# Designing a Three-Helix Minibinder for a Bacterial Methyltransferase Domain

The target is a methyltransferase domain-containing protein from Bacteria.

Target sequence: MKRMLEQKDYWDSEVERFDAIYSRKKTRLGILLDKIFRKAMYQRLRLTLKLSEPIQKRTFLDVGCGTGRYSLELARRGAKKVVGIDVAEGMIKVCNRRAKKENLEDRTRFILTDIMEYAPDEAFDICIGMGVLDYIKDPLPTLTRIRRLTREKAFLSFPKLWSYRTPLRKLRLGLKRCPVYFYTRRRIYELITYAGFKRITIKQMGPMYFVIAVPDNP

Starting binder, 64 residues: DEEEERDLREVVRYLRENYGSEREQIKALREEFVKLFKVYGNGAEANFELYYIYNKLLKMIRSR

This is the structural model for those sequences.
């Protein structure tokens, strides 16, 4: 208990301090690069939010919610309910801390669980799976479970199969030696269709495919 | 998109104006990306985006 609270406070403090230090010490090159990166990261979130309107009357499941980037923004915009799930205890602790700090606990719930073990009483209007399928060797069971939990549509991301020879090694170093699985447009279409979605839009957005999928039988 | 392409060209122009050789330009770029990875690099989406931008800039620097 004490060590986990201290680690969470330390982590939150380190993130804010690191951002402040970086901002004060930025070169002009660093400023230009940071602008490009932030804009690029916001594009997928912005599209998800736009396509989720009206947000206020909808419930959301955020699979692999991480530190809550999608969950917390949906909550800020008045989602009826947002449930975020993740297998990483540290991520759930960050989500809970941020939700409390922003007074969003009345419409958010963050659960330490695997999607394959998650058994809610009801499906959700919209399901989100951003940056989670990257680490799953056989995505079909996961996609099938997401399909069962989705009433209206799902937003998913898949890393695009790259032709660059150098970046794969650097990606693994940043991802703690976990294997990452890359996808073609055709493979995504096949998987999503087989999982039980019928209207499938696949849009390349940077290094990722952004997928909008509607269940075949609501 | 067109705005992203303009921003990338601004980075390349800055590098060419402030560093004499392609090698020096790439070194300066790499040093800044190391900082960005330290700040943002704990998630797959962020890591892929940073590497995507880095490789686009490398291609643009080397294409001249």
């Amino acid at each position: 208990m004490k060590r986990m609270l201290e680690q969470k406070d330390y982590w939150d403090s380190e993130v804010e301090r690191f951002d402040a230090i970086y901002s004060r010490k930025k070169t002009r090159l660093g400023i230009l690069l940071d602008k490009i990166f932030r804009k690029a990261m916001y594009q997928r979130l912005r599209l998800t939010l736009k396509l989720s309107e009206p947000i206020q009357k909808r419930t959301f499941l955020d699979v692999g919610c991480g530190t809550g980037r999608y969950s917390l923004e949906l909550a800020r915009r008045g989602a009826k309910k947002v449930v975020g799930i993740d297998v990483a205890e540290g991520m759930i602790k960050v989500c809970n801390r941020r939700a409390k700090k922003e007074n969003l606990e009345d419409r958010t719930r963050f659960i330490l669980t695997d999607i394959m073990e998650y058994a809610p009483d009801e499906a959700f209007d919209i399901c989100i799976g951003m940056g989670v399928l990257d680490y799953i060797k056989d995505p079909l069971p996961t996609l099938t479970r997401i399909r069962r939990l989705t009433r209206e549509k799902a937003f998913l991301s898949f890393p695009k199969l790259w032709s660059y020879r150098t970046p794969l090694r650097k990606l693994r170093l940043g991802l703690k030696r976990c294997p990452v699985y890359f996808y073609t447009r055709r493979r995504i279409y096949e998987l999503i269709t087989y999982a039980g979605f019928k209207r499938i839009t696949i849009k390349q957005m940077g290094p990722m495919y952004f997928v909008i999928a509607v269940p075949d039988n609501p | 998109d067109e705005e992203e392409e303009r921003d990338l060209r601004e980075v390349v122009r800055y590098l060419r104006e402030n560093y004499g050789s392609e090698r020096e330009q790439i070194k300066a770029l790499r040093e800044e990306f190391v900082k960005l990875f330290k700040v943002y690099g704990n998630g797959a989406e962020a890591n892929f985006e940073l590497y995507y931008i880095y490789n686009k800039l490398l291609k643009m620097i080397r294409s001249r």

No experiment informs these notes: the structures and the binding effects are all computational predictions.

## Helix 3 over the target's loops

Step 1. The alanine 44 to glycine, phenylalanine 48 to arginine and tyrosine 51 to glutamate variant probably binds the target better than the starting design. Phe48 lies in helix 3 against the target's Pro159, Trp162, Leu175, Val180, Phe182 and Pro207. Arg48 keeps Pro159, Val180 and Pro207, adds Met208, and forms a salt bridge with the target's Asp134 and a hydrogen bond to Tyr135. Residue 51 moves from the target's Trp162 and Leu171 to Tyr164, Thr166 and Leu168, while Gly44 makes only light contact near Tyr135. Arginine's positive charge plausibly suits Asp134, but the three mutations arrive together and none can be credited alone. This variant becomes the parent.

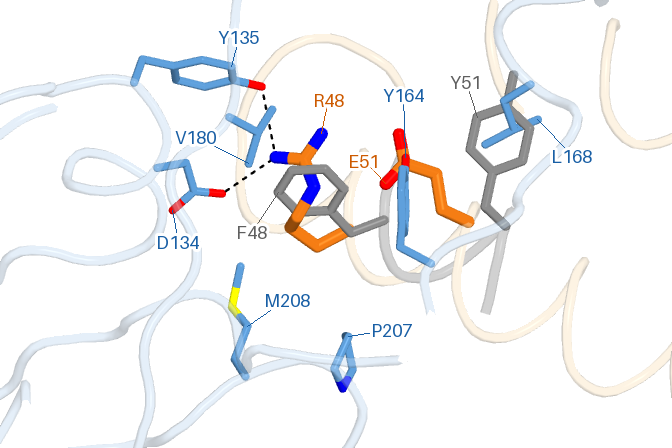
Phenylalanine 48 to arginine and tyrosine 51 to glutamate, old side chains gray and new ones orange, with target residues including Asp134, Tyr135, Tyr164 and Leu168 in blue. Only one of the repeated predictions is pictured each time, with dashes for its possible hydrogen bonds; the text follows the consensus of the predictions, so the two can differ.

## Across all three helices

Step 2. With leucine 15 to proline, phenylalanine 33 to glutamine and glutamate 49 to valine, binding is predicted to weaken greatly. In the parent, Leu15 meets the target's Leu29, and Phe33 meets its Leu33. Glu49 lies over the target's Phe37, Ala40, Met41 and Pro207 and pairs with Arg44. The variant's own pose cannot be modelled reliably, so its new contacts are unknown. One likely factor is proline 15, since proline tends to disrupt a helix. The parent is unchanged.

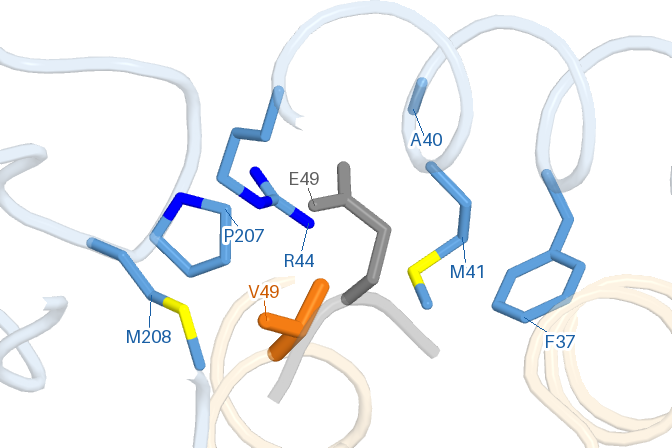
Glutamate 49 to valine, with the variant laid onto the earlier design's pose, near the target's Phe37, Ala40, Met41, Arg44, Pro207 and Met208.

Step 3. Taken as a set, tyrosine 14 to valine, tyrosine 40 to phenylalanine and tyrosine 54 to tryptophan may well bind the target about as tightly as the parent. Val14 keeps the target's Leu29 but loses Arg28 and Leu32. Phe40 gives up a hydrogen bond to the target's Asp34 and contact with Phe18, holds on to Phe37 and gains Arg38. Trp54 trades the target's Pro167 for Thr166 and Leu171. Small losses and gains may cancel here, which would hide the effect of any single mutation. The parent is kept.

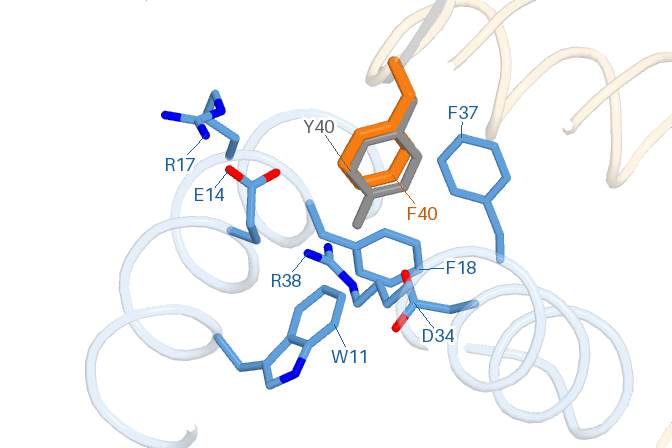
Tyrosine 40 to phenylalanine, with the target's Trp11, Glu14, Arg17, Phe18, Asp34, Phe37 and Arg38.

## Helix 2 and the turn into helix 3

Step 4. Valine 34 to alanine, phenylalanine 37 to methionine and asparagine 55 to aspartate in the binder: likely a poorer binder than the parent. Val34 touches the target's Leu171, whereas Ala34 reaches nothing steadily. The binder's Phe37 covers the target's Leu168 and Leu175, but Met37 only grazes Leu175. Residue 55 shifts from the target's Trp162 to Thr166. Glu45 also loses its contacts with the target's Tyr70, although Gly43 gains a backbone hydrogen bond to Tyr135. Reduced hydrophobic cover from helix 2 is a reasonable suspect. The parent stays.

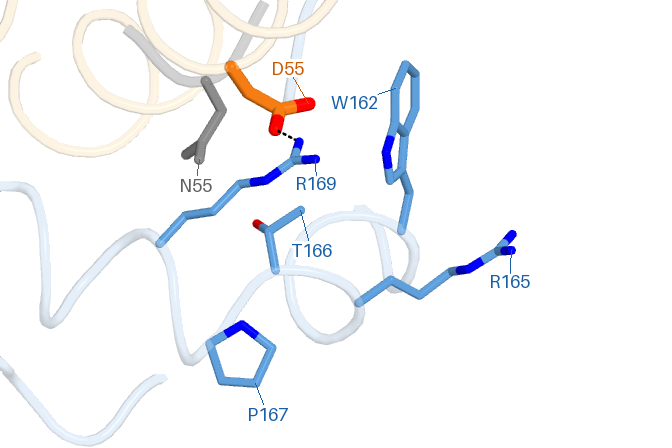
Asparagine 55 to aspartate, with the target's Trp162, Arg165, Thr166, Pro167 and Arg169.

Step 5. The asparagine 42 to leucine, glycine 44 to aspartate and tyrosine 54 to methionine variant probably binds the target far worse. Asn42, in the loop before helix 3, rests on the target's Met91; Leu42 hardly reaches it. Gly44 lies lightly against the target's Gly131, Asp134 and Tyr135, while Asp44 contacts only Tyr135. Met54 leaves the target's Pro167 for Leu168 and Leu171. A new negative charge close to the target's Asp134 may be unwelcome, though the other two mutations could contribute. The next step returns to the same parent.

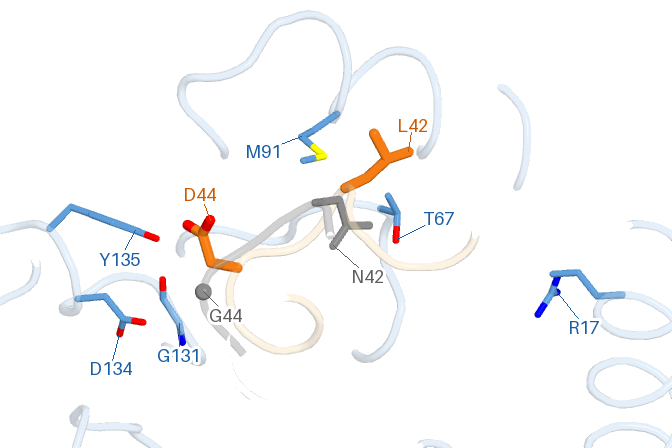
Glycine 44 to aspartate and asparagine 42 to leucine, with the target's Met91, Gly131, Asp134 and Tyr135 among the residues drawn.

Step 6. With valine 34 to isoleucine, alanine 46 to valine and asparagine 47 to aspartate, binding is predicted to weaken greatly. Ile34 still meets the target's Leu171, and Val46 still meets its Phe37. Asn47 exchanges a hydrogen bond to the target's Tyr135 for a salt bridge with Arg172. Elsewhere, Glu45 loses the target's Tyr70, and Arg48 loses Met208. These changes do not clearly account for so large a drop. The parent remains in place.

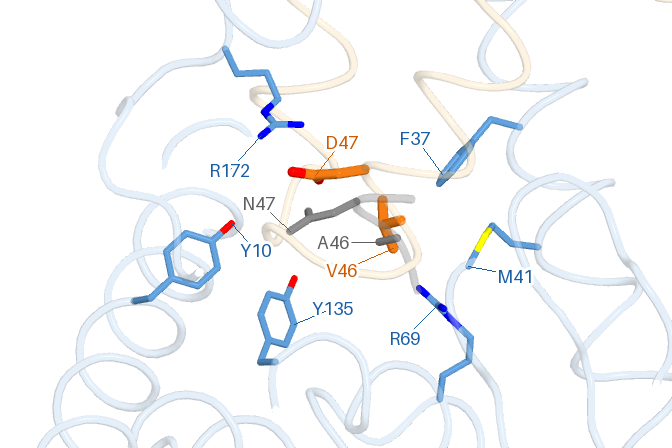
Alanine 46 to valine and asparagine 47 to aspartate, with the target's Phe37, Tyr135 and Arg172 among the residues drawn.

## Helix 1 and the far side of helix 3

Step 7. Taken as a set, leucine 15 to phenylalanine, arginine 48 to methionine and tyrosine 52 to tryptophan may well bind the target less tightly than the parent. Phe15 keeps the target's Leu29, and Trp52 keeps Trp162, Gly206 and Pro207. Met48 still touches the target's Asp134, Pro159, Pro207 and Met208, but the salt bridge to Asp134 and the hydrogen bond to Tyr135 are gone. Tyr14 also loses the target's Arg28 and Leu32. Methionine has no charge to offer Asp134, which probably hurts. The parent carries on.

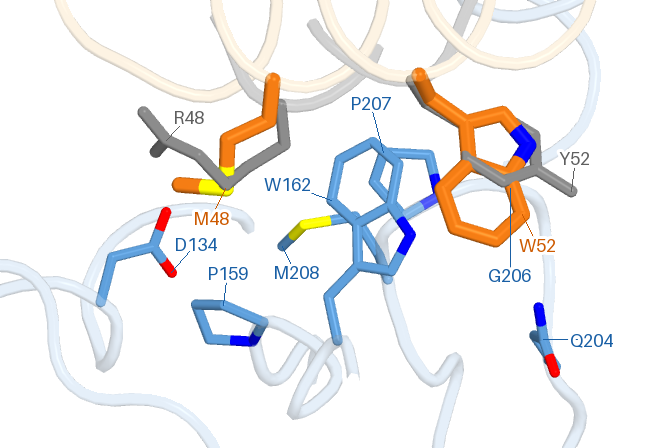
Arginine 48 to methionine and tyrosine 52 to tryptophan, with the target's Asp134, Pro159, Trp162, Gly206, Pro207 and Met208 among the residues drawn.

Step 8. Leucine 29 to phenylalanine, phenylalanine 37 to tyrosine and tyrosine 52 to phenylalanine in the binder: likely a far poorer binder than the parent. Leu29 sits firmly on the target's Leu33, but Phe29 makes only slight contact there and with the target's Leu29. Tyr37 leaves the target's Leu168 and Leu175 for Leu171, where its side chain hydrogen-bonds to the backbone. Phe52 keeps all of Tyr52's neighbors. Glu45 loses the target's Tyr70 as well. The poorer hydrophobic fit at position 29 may matter, but the set does not isolate it. The parent holds.

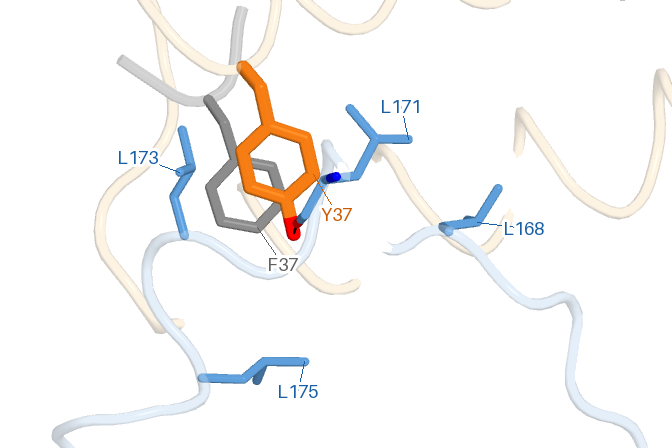
Phenylalanine 37 to tyrosine, with the target's Leu168, Leu171, Leu173 and Leu175.

Step 9. The tyrosine 14 to asparagine, arginine 48 to histidine and isoleucine 53 to leucine variant probably binds the target worse. Tyr14 spans the target's Arg28, Leu29 and Leu32; Asn14 only brushes the first two. His48 keeps a hydrogen bond to the target's Asp134 but loses the salt bridge, the bond to Tyr135 and contact with Val180. Leu53 stays on the target's Ile36 and Phe37. Small, polar asparagine is probably a weak cover for leucines. The parent is not replaced.

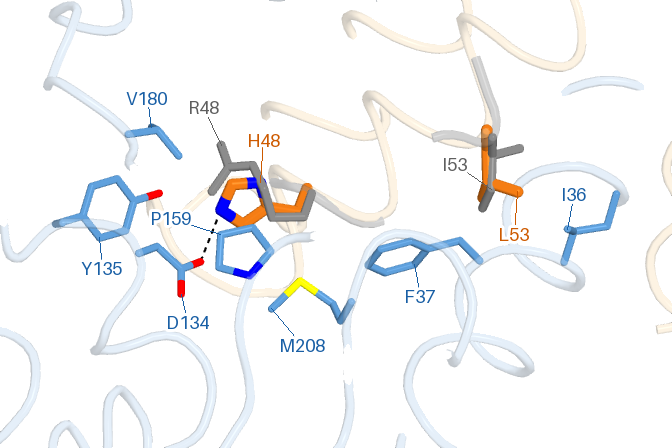
Arginine 48 to histidine and isoleucine 53 to leucine, with the target's Ile36, Phe37, Asp134, Tyr135, Pro159, Val180 and Met208.

## The middle of helix 3

Step 10. With glycine 43 to alanine, glutamate 49 to proline and glutamate 51 to lysine, binding is predicted to weaken greatly. Pro49 keeps the target's Phe37 and Met41 but loses Ala40, Pro207 and the salt bridge with Arg44. Lys51 gives up the target's Tyr164, Thr166 and Leu168 for a faint touch on Trp162. Ala43 loses Gly43's slight contact with Tyr135. Proline inside a helix is again a likely problem, alongside the other changes. The parent survives.

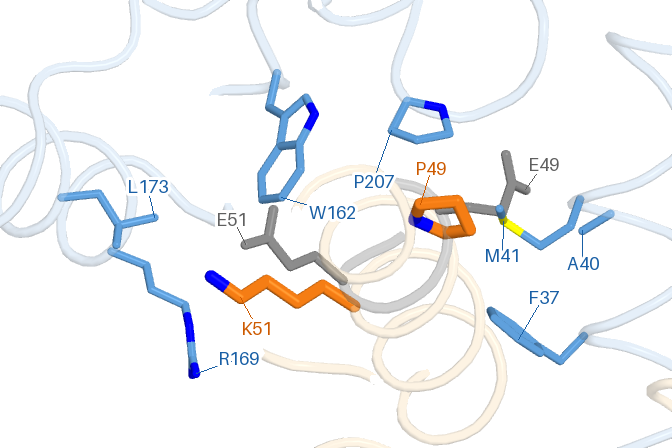
Glutamate 49 to proline and glutamate 51 to lysine, with the target's Phe37, Ala40, Met41, Trp162 and Pro207 among the residues drawn.

Step 11. Taken as a set, leucine 36 to phenylalanine, glutamate 49 to arginine and tyrosine 52 to phenylalanine may well bind the target far less tightly than the parent. Phe36 keeps the target's Phe18, Leu33 and Asp34. Arg49 keeps Phe37, Ala40 and Pro207 but loses Met41 and the salt bridge with Arg44. Phe52 loses the target's Trp162, and Glu45 loses its hydrogen bond to Tyr70. Placing arginine near the target's Arg44 sets like charges together, a plausible cost. The parent stands.

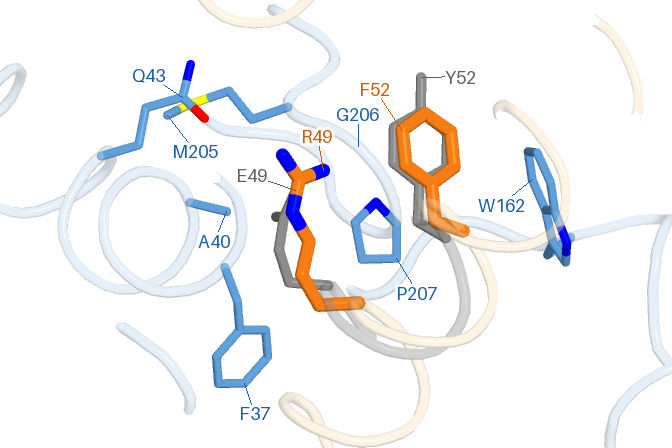
Glutamate 49 to arginine and tyrosine 52 to phenylalanine, with the target's Phe37, Ala40, Trp162, Gly206 and Pro207 among the residues drawn.

Step 12. Leucine 8 to glutamine, tyrosine 14 to phenylalanine and glutamate 45 to isoleucine in the binder: likely a poorer binder than the parent. Glu45 forms salt bridges with the target's Arg44 and Arg69 and a hydrogen bond to Tyr70. Ile45 has none of these, and settles on Met41, Gly131 and Met208. Gln8 scarcely reaches the target's Ile36, and Phe14 loses Leu32. An uncharged side chain cannot answer two arginines, a probable part of the loss. The parent is retained.

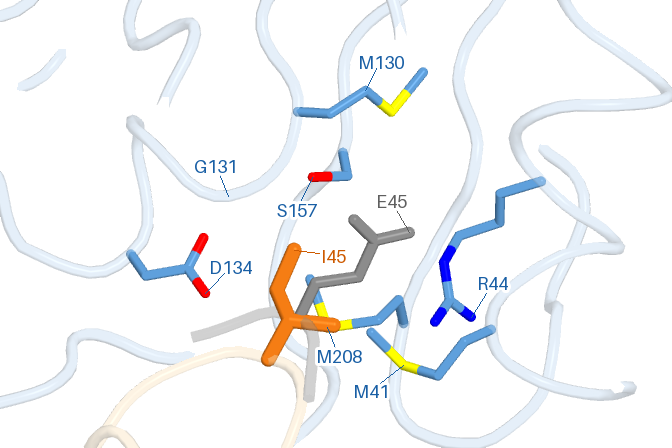
Glutamate 45 to isoleucine, with the target's Met41, Arg44, Gly131 and Met208 among the residues drawn.

## The two ends of the binder

Step 13. The glutamate 4 to phenylalanine, lysine 38 to alanine and asparagine 55 to aspartate variant probably binds the target better. Glu4 has no steady contact, whereas Phe4 covers the target's Ile36. Ala38 lightly touches the target's Arg17 and Ile21, where Lys38 reaches nothing steadily. Asp55 stays on Trp162, unlike in step 4, where the same mutation came with different partners and a poorer prediction. Tyr40 gains a hydrogen bond to the target's Arg38, and the backbones of Gly44 and the target's Gly131 now bond. Phe4's added hydrophobic contact may help, but no mutation is isolated. This variant becomes the new parent.

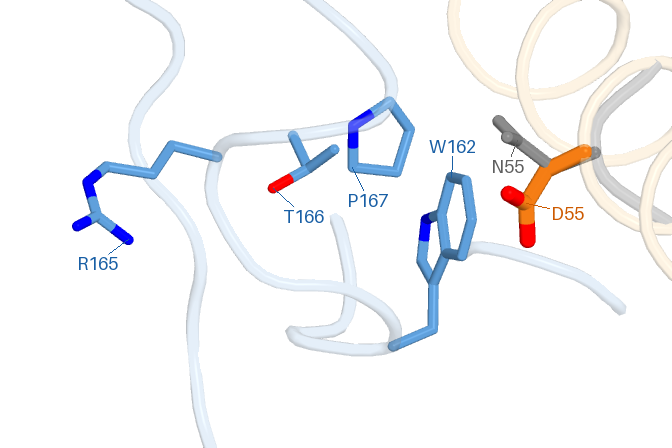
Asparagine 55 to aspartate, with the target's Trp162, Arg165, Thr166 and Pro167.

Step 14. With leucine 8 to lysine, glutamate 32 to tryptophan and tyrosine 54 to tryptophan, binding is predicted to weaken greatly. Lys8 barely meets the target's Ile36. Trp32 keeps the hydrogen bond to the target's Thr27 and adds contact with Lys26. Trp54 swaps the target's Leu171 and Leu173 for Thr166, Pro167 and Leu168. The Gly44–Gly131 backbone bond disappears, as does Asn42's contact with the target's Met91. A charged lysine is probably a poor partner for Ile36. The parent from step 13 stays.

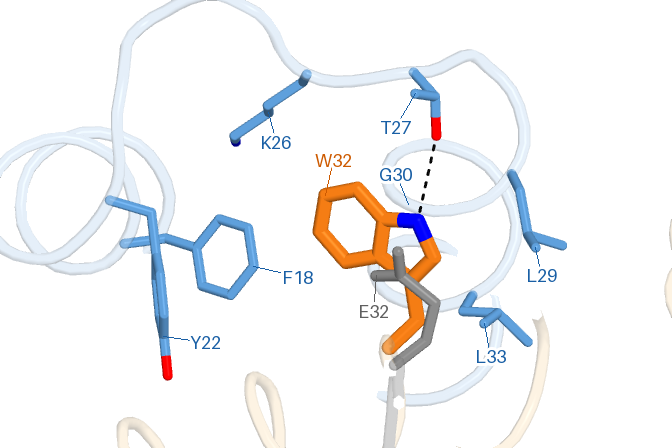
Glutamate 32 to tryptophan, with the target's Phe18, Tyr22, Lys26, Thr27, Leu29, Gly30 and Leu33.

## The edges of helices 2 and 3

Step 15. Taken as a set, glutamate 32 to tyrosine, glutamate 45 to lysine and tyrosine 54 to glutamine may well bind the target far less tightly than the parent. The whole modelled pose shifts. Tyr32 loses the hydrogen bond to the target's Thr27, and Gln54 just grazes Leu173. Lys45 abandons the target's Arg44, Arg69 and Tyr70 and lies by Gly64 and Gly131. Repulsion between lysine and the two arginines is a plausible contributor. The step 13 parent remains.

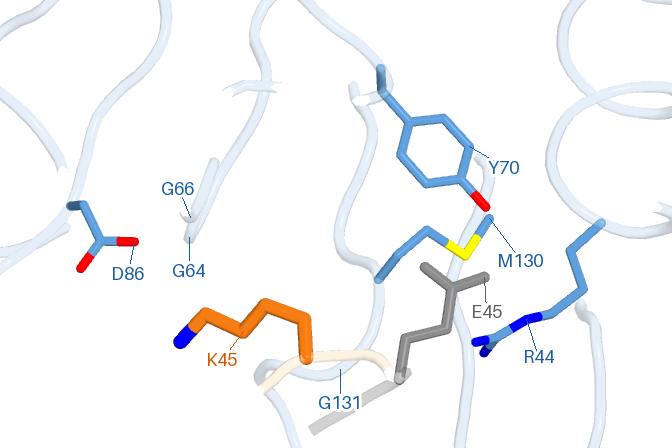
Glutamate 45 to lysine, with the target's Arg44, Gly64, Tyr70 and Gly131 among the residues drawn.

Step 16. Glycine 43 to lysine, glutamate 45 to phenylalanine and arginine 48 to lysine in the binder: likely a far poorer binder than the parent. Phe45 keeps the target's Met41, Arg44 and Met208 but loses both salt bridges and Tyr70. Lys48 keeps the salt bridge with Asp134, yet loses the hydrogen bond to Tyr135 and contact with Pro207 and Met208. Lys43 finds no steady partner. Losing Glu45's negative charge probably costs binding. The step 13 parent is again kept.

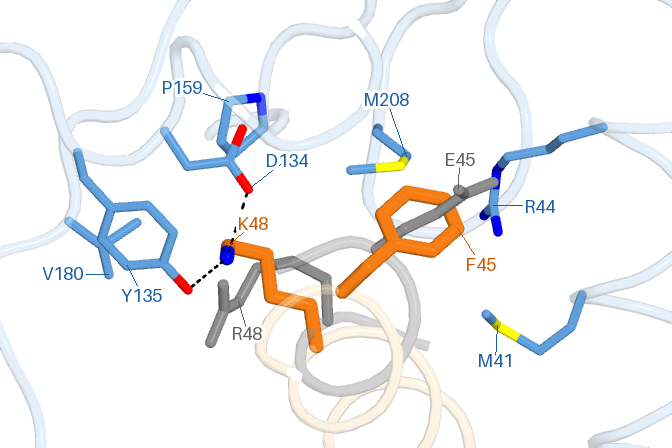
Glutamate 45 to phenylalanine and arginine 48 to lysine, with the target's Met41, Arg44, Asp134, Tyr135, Pro159, Val180 and Met208.

## The whole interface

The best design is the step 13 variant, predicted to bind far better than the starting binder. It carries Phe4, Ala38, Gly44, Arg48, Glu51 and Asp55.

Final binder: DEEFERDLREVVRYLRENYGSEREQIKALREEFVKLFAVYGNGGEANRELEYIYDKLLKMIRSR

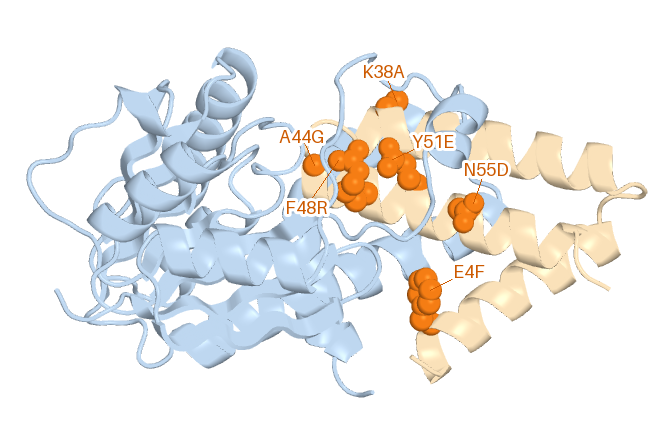
The whole final complex, target pale blue and binder pale orange, with the side chains that differ from the start shown as orange spheres.

## What this target wants from a binder

The predictions favor a hydrophobic face on helices 1 and 2. Phe4 and Leu8 cover the target's Ile36, while Leu15, Leu29, Phe33 and Leu36 line its Leu29 and Leu33. Polar replacements at 8 and 33 appear only in weaker variants. Position 14 is less clear: valine sits in a variant on par with its parent, asparagine and phenylalanine in poorer ones.

On helix 3, the predictions favor acidic side chains at 45 and 49, facing the target's Arg44 and, for 45, Arg69. Every replacement tried at either position belongs to a weaker variant. Arginine looks best at 48, beside Asp134 and Tyr135; methionine, histidine and lysine all come with losses. Lysine keeps the salt bridge, so charge may not be the whole story.

Avoid proline within the helices, positive charge at 45 or 49, and probably negative charge at 44, where glycine fits close to the target's loop. Position 55 calls for caution, since aspartate appears in both a weaker and a stronger variant. Because mutations were always tried in threes, these are preferences to test one at a time, not settled rules.